The starting design was a 94-residue helical minibinder, lying with its second and third helices against a phage tail fibre protein from Methyloversatilis.

Target sequence: MLSRADKLHAERCERSVQRHMDTVAQSWSYDDMRAACTYADEPAVPQFQAEGAALRAWRSLCWAACYQMLNQTIAAGTPRPSVEEVIAALPPVPSRPEVS

Starting design: HHHDDDDDEELLERLQKEKRRLKKRAKRLLSSQLKRLRHHHDHHHEDLEKVEATKANFDWYLAFLEFIIKRERDPRAAQAAVNSLARLVRRLAQ

Here is the predicted structure of the unmutated complex.
């Protein structure tokens, strides 16, 4: 049975990862990460498509980093990470694409 | 994406079932590893420490995976979480 403290910590970690991704998408003037990703396969405005594709790829890498961290931490037997350690383990924010 | 929503819900339900199955197996494997190491002589002190730390963190990791599945209605994220749990179970079974 999960402890309440562990469940709350997991919720904070997941929410913080999602907020981090949404904040980056918002810094590129999208409503959130989900909205930005809808442009990835839309060729009508090449700049939006390039930005959507970059953010979609980065989102996938962020979740992959979380899963890799979980597997490594369990294998090594180290303590659960803080929220800050989870965010620090994410890949760096991508450069905003420039399309001529 | 109305059609995508219906397909996603079915996939998410199947992934939750698989997650529960893998969670139960991982708990059994961790408990068995700790039991075996505690009965062993001095040679496994580092291994015992690692398994005990893993067991202490196990509930947090399952909750984290569960929140990804429940909060994100993207079946790719849910599938990746189940795949991560399956990798954990395989590692524990070694």
């Amino acid at each position: 049975m999960l402890s309440r403290a562990d469940k709350l910590h997991a919720e904070r970690c997941e929410r913080s990862v999602q907020r981090h991704m949404d904040t980056v998408a918002q810094s590129w003037s999208y409503d959130d990460m989900r909205a930005a990703c809808t442009y990835a396969d839309e060729p009508a405005v090449p700049q939006f498509q390039a930005e959507g594709a970059a953010l979609r790829a980065w989102r996938s890498l962020c979740w992959a980093a979380c899963y890799q961290m979980l597997n490594q931490t369990i294998a090594a037997g180290t303590p659960r990470p803080s929220v800050e350690e989870v965010i620090a383990a994410l890949p760096p924010v991508p450069s905003r694409p420039e399309v001529s | 994406h109305h059609h995508d929503d219906d397909d996603d819900e079915e996939l998410l339900e199947r992934l939750q079932k698989e997650k529960r199955r893998l969670k139960k197996r991982a708990k059994r494997l961790l408990s068995s590893q700790l039991k075996r190491l505690r009965h062993h002589h001095d040679h496994h002190h580092e291994d015992l420490e690692k398994v005990e730390a893993t067991k202490a963190n196990f509930d947090w990791y399952l909750a984290f995976l569960e929140f990804i599945i429940k909060r994100e209605r993207d079946p790719r994220a849910a599938q990746a979480a189940v795949n991560s749990l399956a990798r954990l179970v395989r590692r524990l079974a070694q």

Helix 2 supplied most of the interface, pressing W60, Y61, F64, L65, F67 and I68 against the target's helices, while N57 reached a target loop. Helix 3 covered the target's Y67, N71, I74 and A75. All structures and binding outcomes here were computed, not measured. Each mutant was made from, and compared with, the best design so far, called the template.

## Mutant 1: A63S, E72W

Carrying A63S and E72W, the binder was predicted to bind less well than the template. Both positions had been peripheral, with E72 just grazing target Q18 and R59. A bulky tryptophan may have fitted poorly there, but no reliable pose emerged to show it.

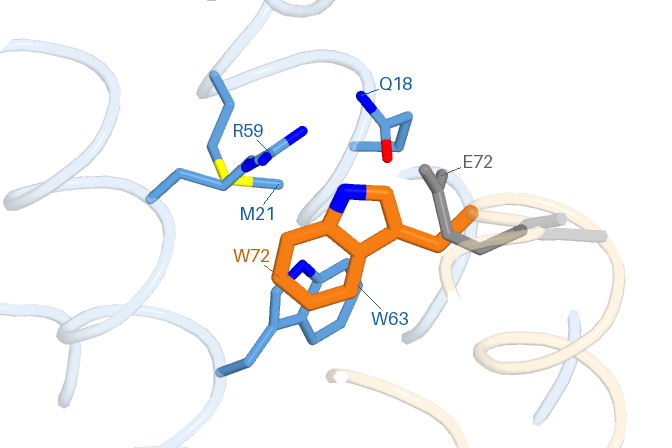
E72W laid onto the template's pose near target Q18 and R59, with the old side chain gray, the new one orange and target residues blue. Each close-up shows one of several predicted models, with close polar atoms joined by dashes; the description keeps to bonds found in a majority of the models.

## Mutant 2: T54K, W60F

When T54K and W60F were applied, predicted binding stayed about the same, and the template was kept. T54 had hardly met the target, whereas W60 had nestled among target H9, A10, C13, L70 and R80. A smaller aromatic ring may have sufficed, although the pose was uncertain.

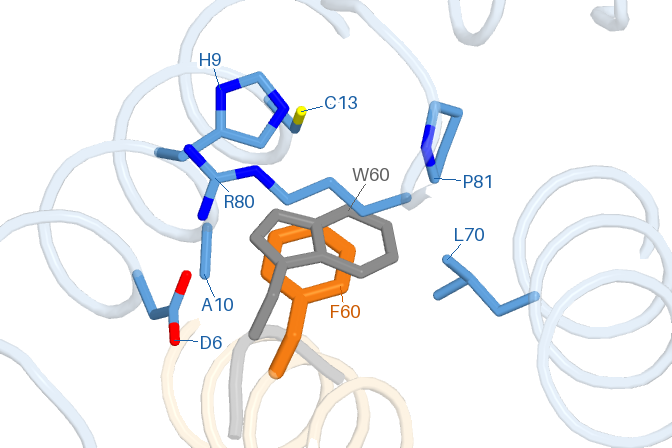
W60F among target H9, A10, C13, L70 and R80.

## Mutant 3: I68K, R71T

The I68K and R71T mutant was expected to bind about as well as the template, which stayed. T71 gave up salt bridges to target E11 and E14, while K68 formed one with E14 and still lay against target W63. Gain and loss plausibly cancelled.

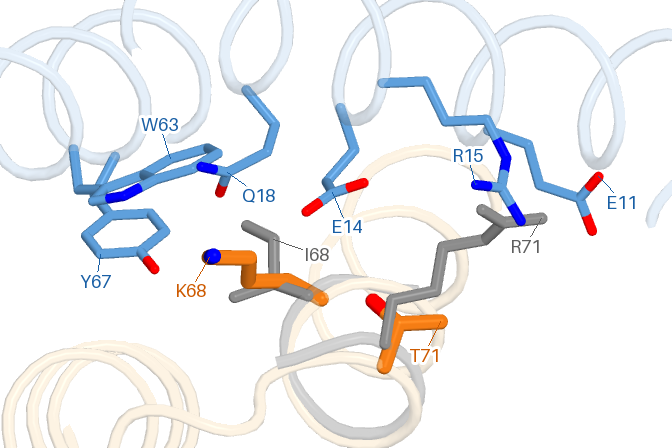
I68K and R71T beside target E11, E14, W63 and Y67.

## Mutant 4: K50P, F64Y

With K50P and F64Y present, the binder's modelled hold loosened. F64 had sat against target C13, E14, C66 and L70, a largely nonpolar patch that may not accept a hydroxyl. Proline could also have disturbed helix 2; without a dependable pose, the cause stayed open.

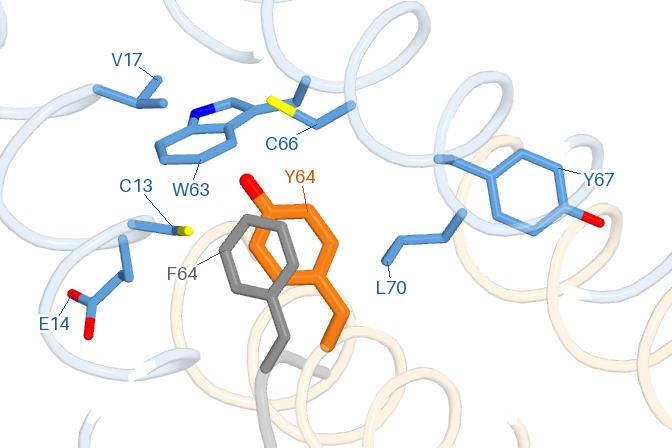
F64Y among target C13, E14, C66 and L70.

## Mutant 5: W60A, E72N

Following W60A and E72N, the complex was predicted to be less stable. The mutant could not be placed reliably, but losing W60's broad packing seemed a likelier cause than changing the peripheral E72.

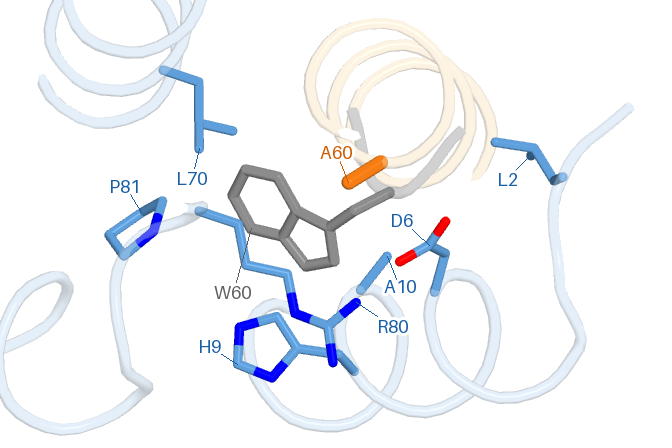
W60A near target H9, A10, L70 and R80.

## Mutant 6: I68G, D74Y

Against the template, I68G with D74Y was computed to be worse, with no settled pose. I68 had rested on target W63 and Y67, and D74 had paired with target R59. Lost packing, lost charge or glycine's weakening of the helix could each have contributed.

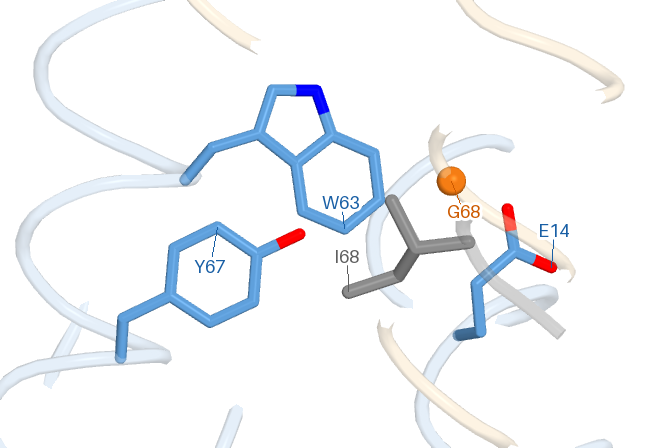
I68G beside target E14, W63 and Y67.

## Mutant 7: D74E, R91E

Carrying D74E and R91E, the binder was impaired in predicted binding. The first substitution lengthened the acid paired with target R59, and the second reversed a charge beside target A75. These old contacts offered no clear explanation, and the new ones were uncertain.

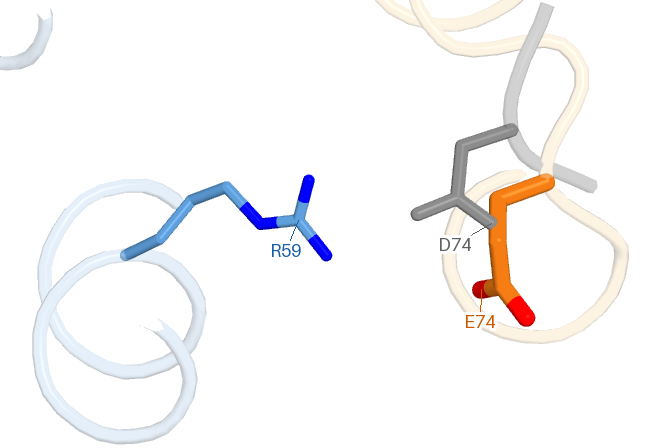
D74E beside target R59.

## Mutant 8: F67I, R91P

When F67I and R91P were applied, binding was expected to weaken. F67's ring had spanned target K7, A10, E11 and E14, a stretch isoleucine might cover poorly, and proline may have frayed helix 3. No trustworthy pose supported either inference.

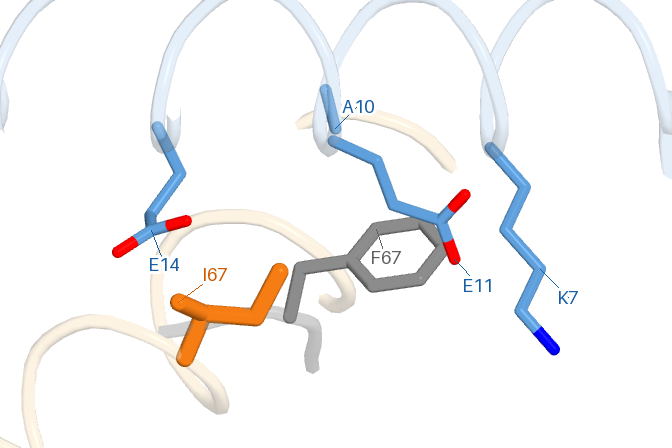
F67I against target K7, A10, E11 and E14.

## Mutant 9: R71Q, R87K

For the R71Q and R87K mutant, the prediction was little change, and the template stood. Q71 still leaned on target E14 without arginine's salt bridges, and K87 made no lasting contact. Those bridges therefore appeared dispensable.

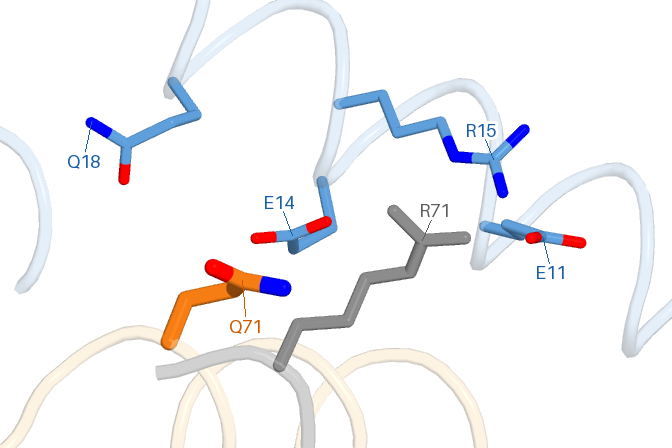
R71Q near target E11, E14, R15 and Q18.

## Mutant 10: K50V, A80V

With K50V and A80V present, the modelled hold was about the same, and neither was kept. Each valine retained its predecessor's contact, with target G77 and Y67 respectively. The bridge from binder D74 to target R59 disappeared without evident cost.

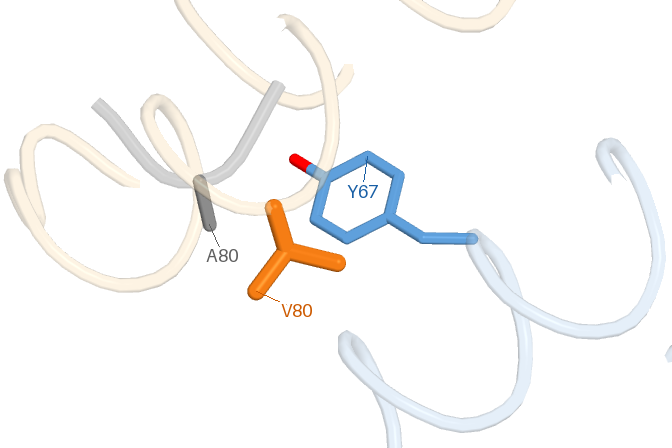
A80V against target Y67.

## Mutant 11: A63R, A80Q

Following A63R and A80Q, the computed complex was less stable and its geometry unclear. A63 had skimmed target K7, which might repel an arginine. A80 had touched target Y67, where a long polar side chain may fit less well than alanine or valine.

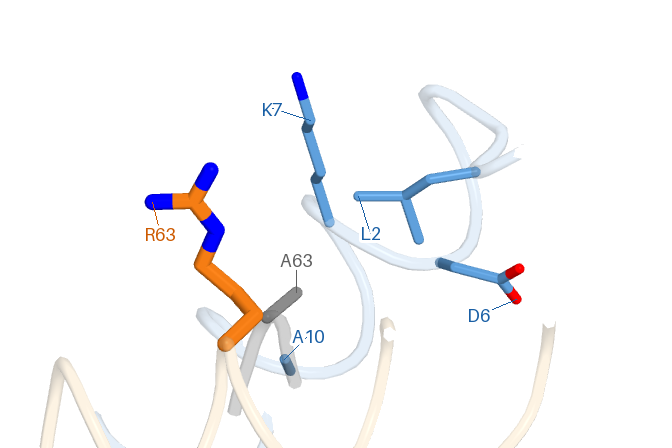
A63R near target L2, D6, K7 and A10.

## Mutant 12: Y61F, L65K

Compared with the template, Y61F with L65K gave worse predicted binding. Y61 had contacted target L70 and I74, and L65 had covered target Y67. Placing a charge on this hydrophobic surface was a plausible cause, though the new contacts were unresolved.

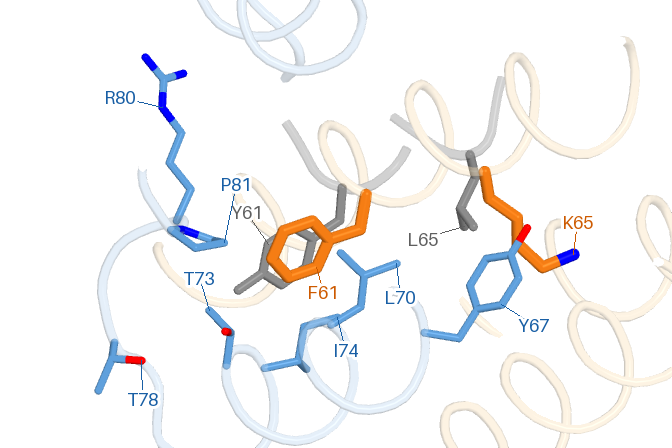
Y61F and L65K near target Y67, L70 and I74.

## Mutant 13: K50R, A81K

Carrying K50R and A81K, the binder lost predicted affinity and had no convincing pose. K50R was a conservative change at the rim, so suspicion fell on A81K, which may have crowded target Y67 where only a methyl group had sat.

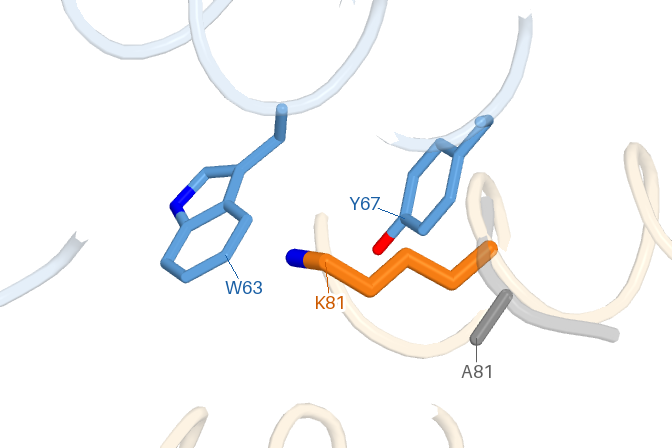
A81K laid onto the template's pose beside target W63 and Y67.

## Mutant 14: I68R, R91I

When I68R and R91I were applied, predicted binding strengthened greatly, and this mutant became the template. R68 lay along target E14 and W63 and hydrogen-bonded to target Y67, while I91 only brushed target A75. Binder Y61 also gained a hydrogen bond to target N71, though a few contacts elsewhere lapsed.

Arginine's long stem and polar tip seemed suited to this acidic, aromatic site, and the earlier lysine had lacked the bond to target Y67. Still, neither substitution was tested alone.

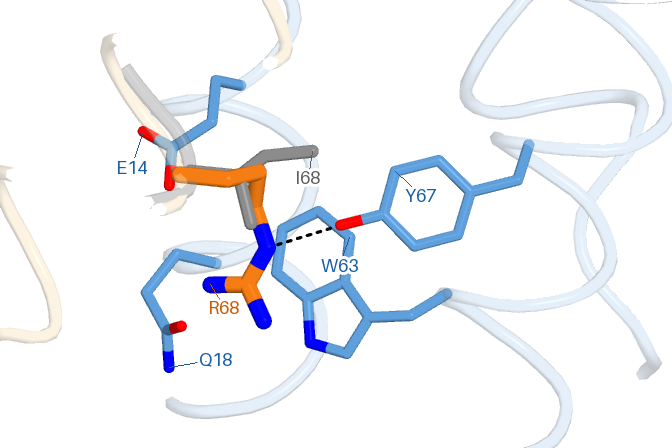
I68R among target E14, Q18, W63 and Y67.

## Mutant 15: K23G, N57D

The K23G and N57D mutant was predicted to bind better, and both substitutions joined the template. Position 23 had no steady target contact before or after. D57 exchanged a hydrogen bond to the backbone of target T78 for one to that of R80, and added a salt bridge with the same arginine. Binder W60 also gained a hydrogen bond to target H9. Charge pairing probably helped, although a contribution from K23G could not be excluded.

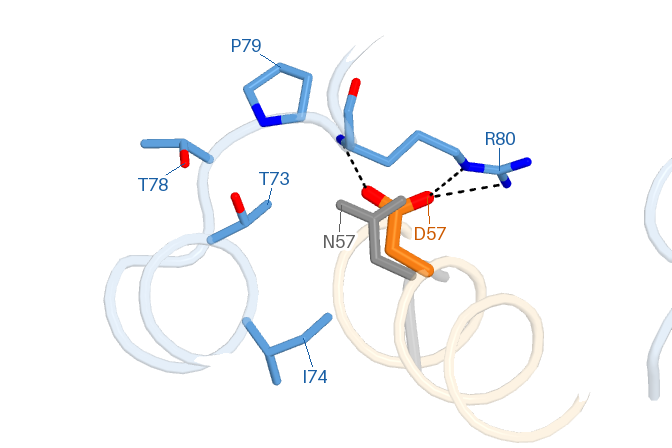
N57D beside target T78, P79 and R80.

## Mutant 16: D59R, W60F

With D59R and W60F present, the predicted hold loosened sharply. R59 still touched target L2, and F60 kept tryptophan's packing partners but could not hydrogen-bond to target H9. The salt bridges from binder D57 to target R80 and from binder E72 to target R34 also vanished, perhaps deepening the loss.

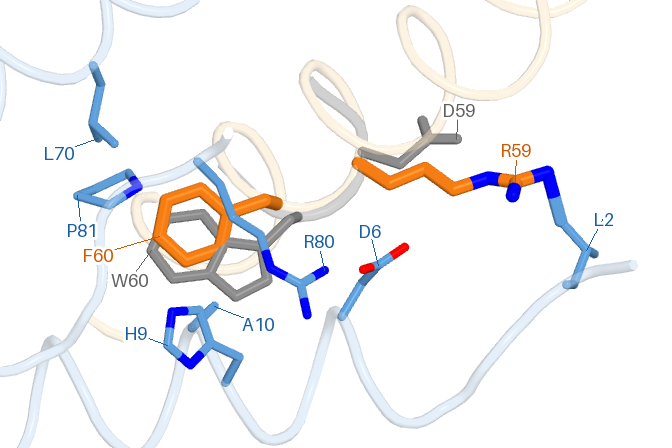
W60F and D59R near target L2, D6, H9 and R80.

## Mutant 17: K27E, W60F

Following K27E and W60F, the complex was predicted to be less stable than the template's. Position 27 made no steady target contact, while F60 again lacked the bond to target H9. That bond had been absent from the starting design, which may explain why W60F was tolerated in mutant 2.

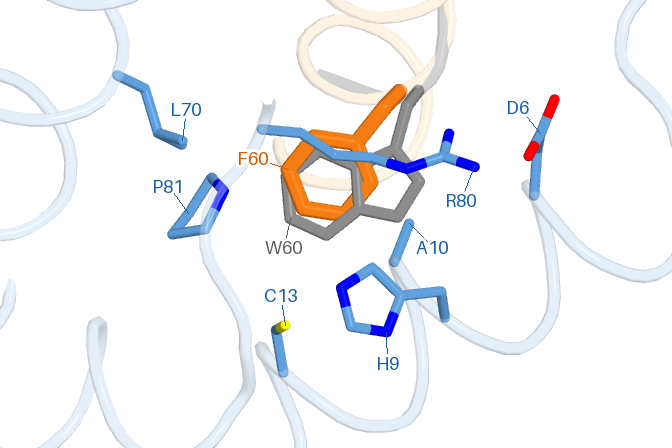
W60F among target H9, C13, L70, R80 and P81.

## What the target wanted

The best design was mutant 15, which carried K23G, N57D, I68R and R91I. It was predicted to bind far better than the start, with a confidently modelled interface.

Final design: HHHDDDDDEELLERLQKEKRRLGKRAKRLLSSQLKRLRHHHDHHHEDLEKVEATKADFDWYLAFLEFRIKRERDPRAAQAAVNSLARLVRILAQ

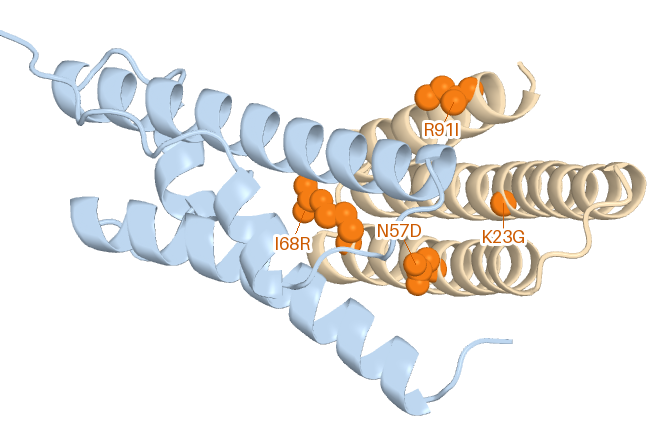
The final complex, with the target pale blue, the binder pale orange and side chains that differ from the start as orange spheres.

The predictions favored a hydrophobic face on binder helix 2, built from W60, Y61, F64, L65 and F67, with polar groups placed to meet specific partners. These were tryptophan at 60 for target H9, aspartate at 57 for target R80, and arginine at 68 for target E14, W63 and Y67. Binder Y61 and S84 both hydrogen-bonded to target N71. Small side chains at binder positions 80 and 81 appeared to suit target Y67, while binder position 71 tolerated neutral polar residues.

The predictions disfavored mutants that stripped the side chain at binder position 60 or 68, replaced F64 or F67, put positive charge at 59, 63, 65 or 81, or introduced proline into the contacting helices. Because substitutions always came in pairs, each of these preferences remained an inference.